The target was a ribosome modulation factor-related protein from Gammaproteobacteria.

Target sequence: MNIKEIDQPKWSLETLNKAYRKGYLFGLSGESNTHCPYQSEVIAAAWEAGWMDGTTAATDASRQTAIA

Starting antibody Fv, with heavy (HC) and light (LC) chains each numbered sequentially: VH: QVQLVQSGAEVKKPGSSVKVSCKASGYTFSRSFISWVRQAPGQGLEYLGIIVVYAGAANYNEKFKGRVTITADKSTSTAYMELSSLRSEDTAVYYCARSLLTVGGPIPALDVWGQGTMVTVSS VL: DVVMTQSPLSLPVTLGQPASISCRSSQSVLGSEGYNLLYWFQQRPGQSPRRLIYEASNRDSGVPDRFSGSGSGTDFTLKISRVEAEDVGVYYCMQSKQLPPTFGQGTKLEIK

Backbone model:
Amino acid sequence: MNIKEIDQPKWSLETLNKAYRKGYLFGLSGESNTHCPYQSEVIAAAWEAGWMDGTTAATDASRQTAIA
Amino acid sequence: QVQLVQSGAEVKKPGSSVKVSCKASGYTFSRSFISWVRQAPGQGLEYLGIIVVYAGAANYNEKFKGRVTITADKSTSTAYMELSSLRSEDTAVYYCARSLLTVGGPIPALDVWGQGTMVTVSS
Amino acid sequence: DVVMTQSPLSLPVTLGQPASISCRSSQSVLGSEGYNLLYWFQQRPGQSPRRLIYEASNRDSGVPDRFSGSGSGTDFTLKISRVEAEDVGVYYCMQSKQLPPTFGQGTKLEIK
């Protein structure tokens, strides 16, 4: 378990958007939201929002190919 | 068309509280930060705090910690800022502004602003 | 807090002439991905601020190309190549590298 990677960046708009992008990639690839690497409530919230959007994007892409 | 519409002007007495609303439309509200910024008459811009709407998690400028509360209601797409223990120095226009979370490209900051809410604190 | 210092604070300009506004930060605002987390806003009289430039040099949609931003690290410049009457207002720089985001004092642009 790589605990030292959790919540490393300082709280900033950059840090929040990076967390969002990481969550998005996890959701897009079908990974579970239980893999959030952040312990800070605010940073983890950004990651979770990204995960939800990525999961939605993956689901939408699957629906489009399945209709064919 | 992304839009933030704020509640109307308020006149308050010292020691009271004010709660300003900021209703968002034209985008997915839960995917944004809402920031609050104020401007005293003839003065510059001062940052109050921010909320990550998805989880309702807020962070505040230490100058205002203990007096400011920022919340969001996802069901109405509305953010709120409440400032307590008002003083004459709190007389200002209060703005909400959004920062949209993005997958790629640059990190946006305060790209859409509300029209402002004048709060006047006088005895 | 990161202190943002603008110069000049008052800028009278003749219509059609160039204008230049400086913004200096007390610490580097260069983000971890190599972007300067520096933004320029215009506030016309009686209006809300409007973002002009994001990440030091990128114009927002609908911003005329006579506006340009440059700089890196701690020193940034906003330029208007040819000032028009609608450019009257106060211009602010802001950093978002560290919380809280902080603004410069503002530069009031006026037509002489």

Nothing here was measured; every structure and outcome was a computed prediction.

In trial 1, the HC p.Arg31Trp variant underperformed the starting design in predicted binding. HC Arg31, in CDR-H1, had rested against target Asp53, an acidic partner better matched to arginine than to a bulky neutral ring. The variant could not be placed reliably, so that explanation remained tentative. The start stayed the working design.

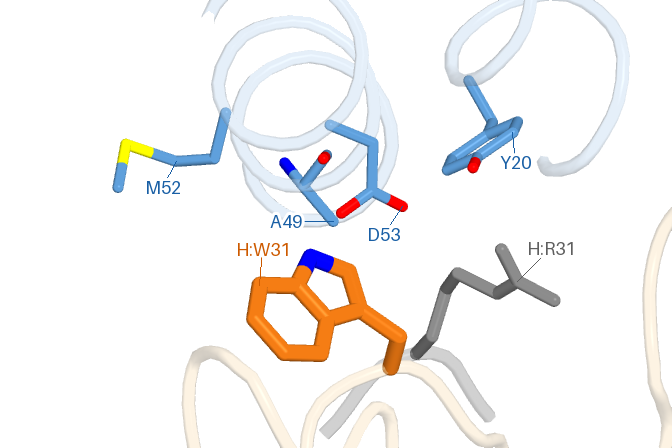
HC p.Arg31Trp overlaid on the earlier pose, with the old side chain gray, the new one orange, and target Tyr20, Ala49, Met52 and Asp53 blue. The close-ups each come from a single predicted structure, whose polar contacts are dashed; the discussion ignores those that don't recur across predictions.

In trial 2, HC p.Phe33Tyr raised predicted binding greatly and entered the working design. Both rings at this CDR-H1 position touched target Leu13 and Leu16, but the pose shifted. Among other changes, HC Val52 reached target Leu16, and HC Gly105 took over from HC Thr102 in making a backbone hydrogen bond to target Asn17. The ring's own contacts did not explain the gain.

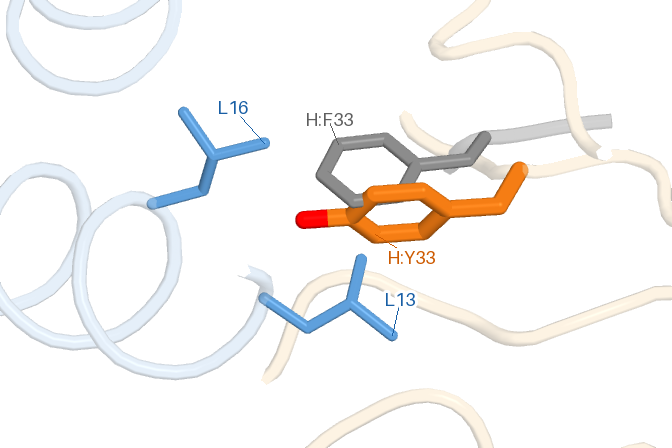
HC p.Phe33Tyr with target Leu13 and Leu16.

With HC p.Tyr33Leu in place in trial 3, the modelled antibody plausibly bound the target worse. Leucine kept target Leu16 but lost Leu13, and the pose moved again. An aromatic ring seemed better able to span both leucines, and tyrosine stayed.

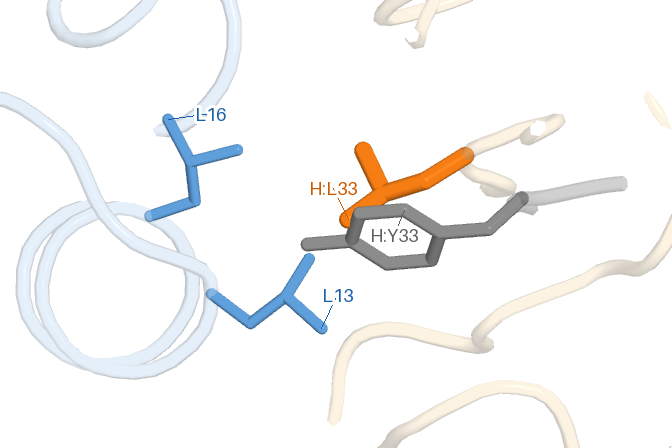
HC p.Tyr33Leu with target Leu13 and Leu16.

Status of HC p.Val52Phe in trial 4: predicted affinity improved over the working design. In CDR-H2, valine had touched target Trp11 and Leu16. Phenylalanine gave up Trp11, kept Leu16 and reached Val42, Ala45 and Ala46, whose small nonpolar side chains probably left room for a ring against the target helix. The replacement was carried forward.

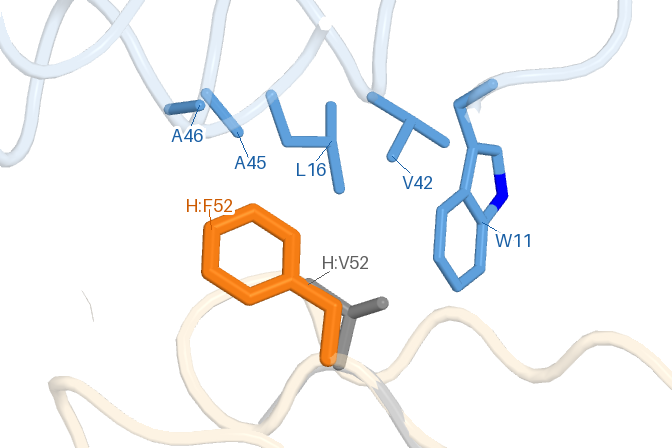
HC p.Val52Phe with target Trp11, Leu16, Val42, Ala45 and Ala46.

In trial 5, HC p.Arg31Tyr probably left the modelled antibody binding far less tightly. Tyrosine still lay against target Ala49 and Asp53 but could not form arginine's salt bridge to Asp53. Losing that charge pair apparently outweighed new hydrogen bonds from HC Thr102 and HC Gly105 to target Arg21.

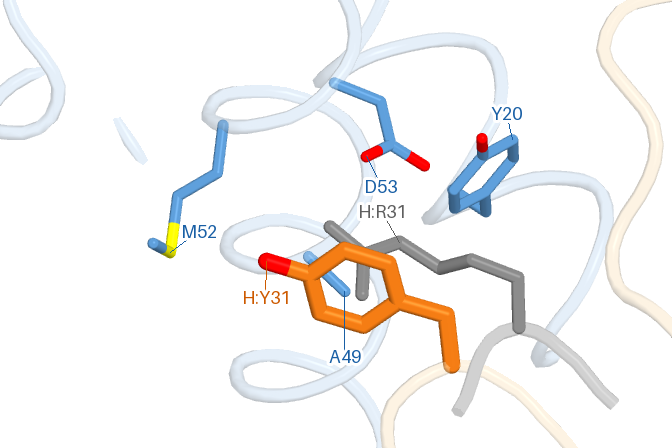
HC p.Arg31Tyr with target Tyr20, Ala49, Met52 and Asp53.

The HC p.Arg31Lys variant of trial 6 underperformed the working design in predicted binding. Lysine preserved the salt bridge to target Asp53 but lost Ala49, while LC Glu33 lost contact with target Lys18. Positive charge alone seemed insufficient, perhaps because arginine's longer, flat-ended side chain also supplied packing. Arginine stayed.

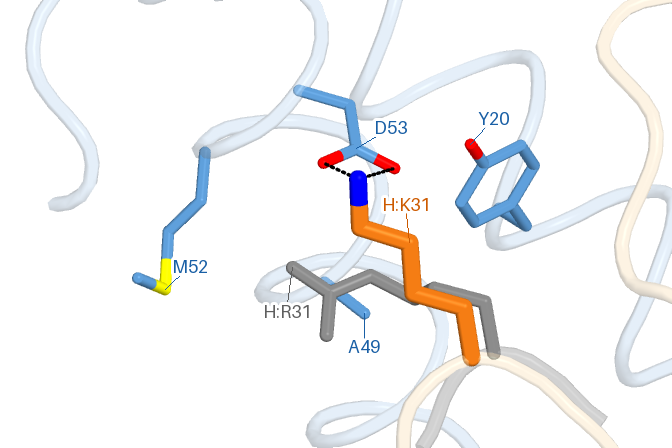
HC p.Arg31Lys with target Tyr20, Ala49, Met52 and Asp53.

In trial 7, HC p.Tyr33Phe/p.Tyr54His/p.Leu101Phe raised predicted binding, and all three replacements were carried forward. HC Phe33 kept target Leu13 and Leu16. HC His54, in CDR-H2, kept target Ala45 and Met52, lost Ala49 and gained a hydrogen bond to Glu48. In CDR-H3, HC Leu101 had touched only target Tyr20, whereas phenylalanine also reached Leu16, Asn17 and Ala46. This trial alone could not apportion the credit.

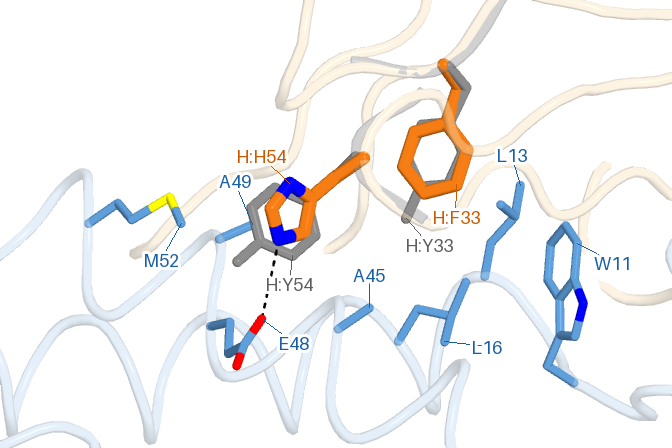
HC p.Tyr33Phe/p.Tyr54His, the old binder overlaid on the new pose, with target Trp11, Leu13, Leu16, Ala45, Glu48, Ala49 and Met52.

With HC p.His54Tyr/HC p.Val103Tyr/LC p.Leu99Met in place in trial 8, the modelled antibody plausibly bound worse, and the set was dropped. HC Tyr54 reproduced histidine's contacts. HC Tyr103, in CDR-H3, kept valine's contact with target Tyr24 and added Arg21. In CDR-L3, LC Met99 lost leucine's hold on target Trp11, a possible cost that was not tested separately.

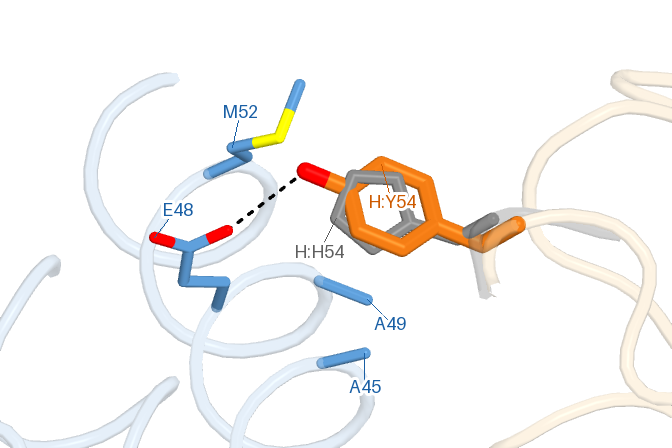
HC p.His54Tyr with target Ala45, Glu48, Ala49 and Met52.

In trial 9, HC p.Phe33Tyr/p.Ala57Thr/p.Val103Leu probably left the modelled antibody binding less tightly and was not kept. HC Tyr33 added target Trp11, HC Thr57 in CDR-H2 retained target Val42, and HC Leu103 added target Tyr20. Elsewhere, HC His54 traded target Met52 for Ala49, and HC Gly105 lost its bond to target Asn17. No single replacement could be blamed, but tyrosine's earlier benefit did not ensure a gain in this combination.

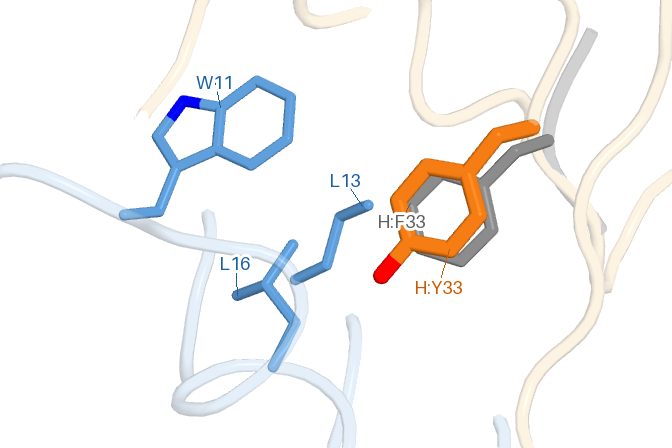
HC p.Phe33Tyr with target Trp11, Leu13 and Leu16.

The HC p.His54Met variant of trial 10 roughly paralleled the working design in predicted binding. Methionine lost target Ala45 and the hydrogen bond to Glu48, lying instead along Glu48, Ala49 and Met52. Packing apparently could stand in for the polar contact. Histidine stayed.

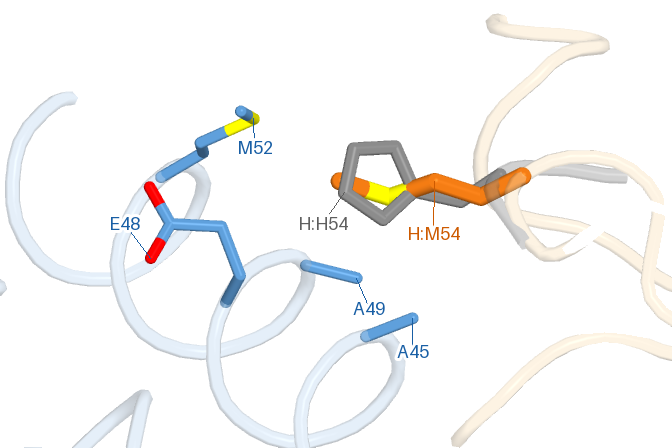
HC p.His54Met with target Ala45, Glu48, Ala49 and Met52.

In trial 11, HC p.His54Tyr kept predicted binding about steady and was not adopted. Like histidine, tyrosine offered a ring to target Ala45 and Met52 and a hydrogen bond to Glu48. This suggested that the loss in trial 8 involved the other replacements.

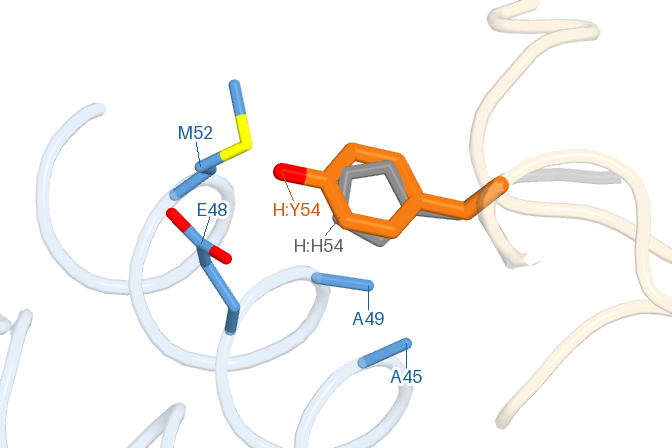
HC p.His54Tyr with target Ala45, Glu48, Ala49 and Met52.

With HC p.Phe101Leu in place in trial 12, the modelled antibody plausibly bound worse. Leucine retained target Leu16, Asn17 and Tyr20 but fell short of Ala46. The hydrogen bonds from HC His54 to target Glu48 and from HC Gly105 to target Asn17 also disappeared. Phenylalanine stayed, and its longer reach had probably contributed to the gain in trial 7.

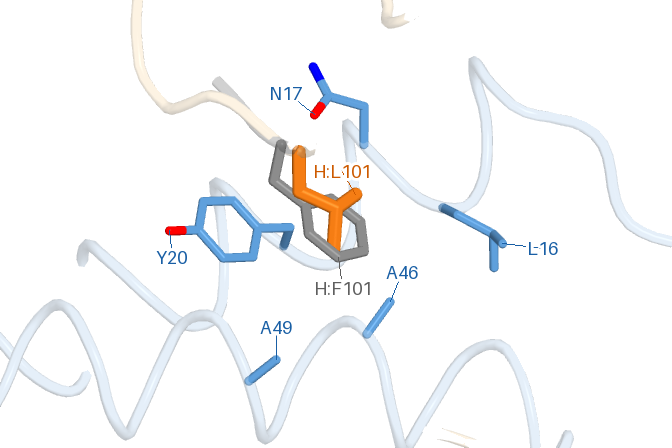
HC p.Phe101Leu with target Leu16, Asn17, Tyr20, Ala46 and Ala49.

Status of HC p.Ala58Tyr in trial 13: predicted affinity was roughly retained. Alanine, in CDR-H2, had only grazed target Trp11, while tyrosine reached Glu5 near the target's N-terminus. That peripheral contact seemed to add little, so alanine stayed.

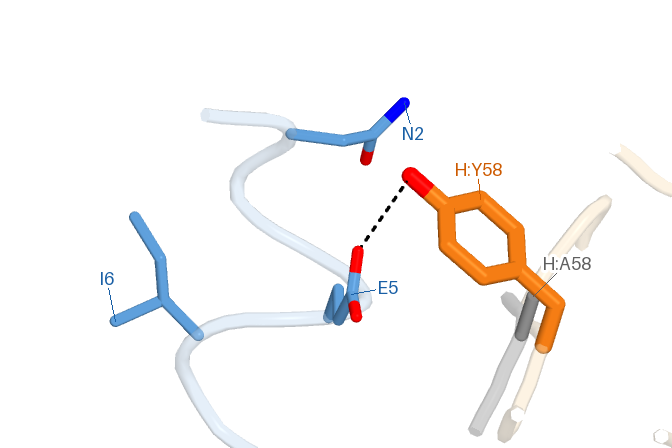
HC p.Ala58Tyr with target Asn2, Glu5 and Ile6.

In trial 14, HC p.Phe52Leu/p.Ala58Leu/p.Val103Ala probably left the modelled antibody binding far less tightly and was dropped. HC Leu52 merely brushed target Val42, Ala45 and Ala46, where phenylalanine had sat against both alanines. HC Leu58 reached target Val42 and HC Ala103 kept target Tyr24, but hydrogen bonds to target Glu48 and Asn17 were lost elsewhere. A cost from removing the ring would fit trial 4, though it was not isolated here.

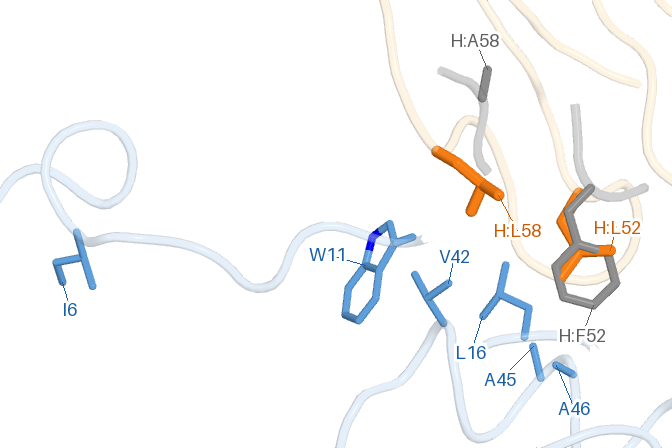
HC p.Phe52Leu/p.Ala58Leu with target Ile6, Trp11, Leu16, Val42, Ala45 and Ala46.

In trial 15, HC p.Phe101Tyr/HC p.Gly105Glu/LC p.Glu33Ala lowered predicted binding sharply and was not kept. HC Tyr101 preserved phenylalanine's contacts. HC Glu105, in CDR-H3, lost glycine's backbone bond to target Asn17 and found no stable partner. In CDR-L1, LC Ala33 lost glutamate's contact with target Lys18 and its salt bridge to Arg21. These losses were plausible causes, although a cost from the tyrosine hydroxyl could not be excluded.

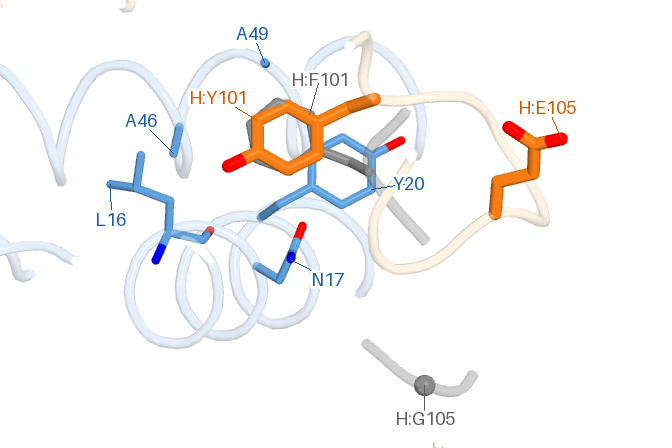
HC p.Phe101Tyr/p.Gly105Glu with target Leu16, Asn17, Tyr20, Ala46 and Ala49.

The best design overall came from trial 7 and differed from the start by HC p.Val52Phe/p.Tyr54His/p.Leu101Phe. Its predicted binding was far better than the start's, and its interface was modelled with confidence.

Final sequences: VH: QVQLVQSGAEVKKPGSSVKVSCKASGYTFSRSFISWVRQAPGQGLEYLGIIFVHAGAANYNEKFKGRVTITADKSTSTAYMELSSLRSEDTAVYYCARSLFTVGGPIPALDVWGQGTMVTVSS VL: DVVMTQSPLSLPVTLGQPASISCRSSQSVLGSEGYNLLYWFQQRPGQSPRRLIYEASNRDSGVPDRFSGSGSGTDFTLKISRVEAEDVGVYYCMQSKQLPPTFGQGTKLEIK

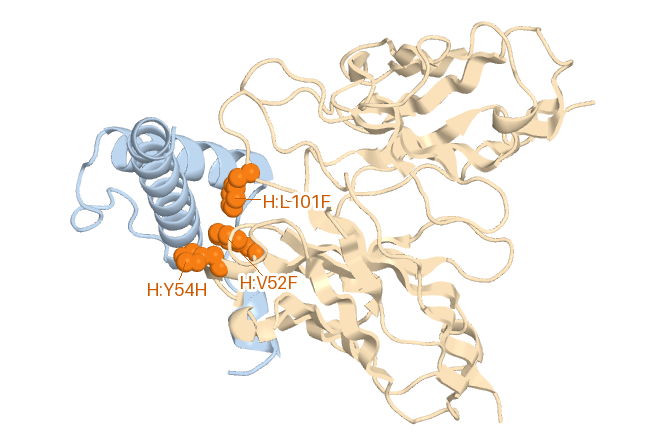
The whole final complex, with the target pale blue, the binder pale orange, and side chains that differ from the start as orange spheres.

Overall, the predictions favored aromatic rings against the target's helices, supported by charge pairs. The clearest preferences were HC Phe52 on target Ala45 and Ala46, HC Phe101 spanning target Leu16, Asn17, Tyr20 and Ala46, and HC Arg31 paired with target Asp53. HC position 33 favored a ring over target Leu13 and Leu16, with tyrosine far ahead in the starting background but phenylalanine present in the best design. HC position 54 accepted histidine, tyrosine or methionine, and HC position 58 accepted alanine or tyrosine.

On the weaker evidence of combined replacements, the predictions also favored keeping HC Val103 on target Tyr24, HC Gly105 beside target Asn17, acidic LC Glu33 opposite target Arg21, and LC Leu99 on target Trp11. They disfavored exchanging the rings at HC positions 33, 52 and 101 for smaller aliphatic side chains, and replacing HC Arg31 with an aromatic residue or even lysine.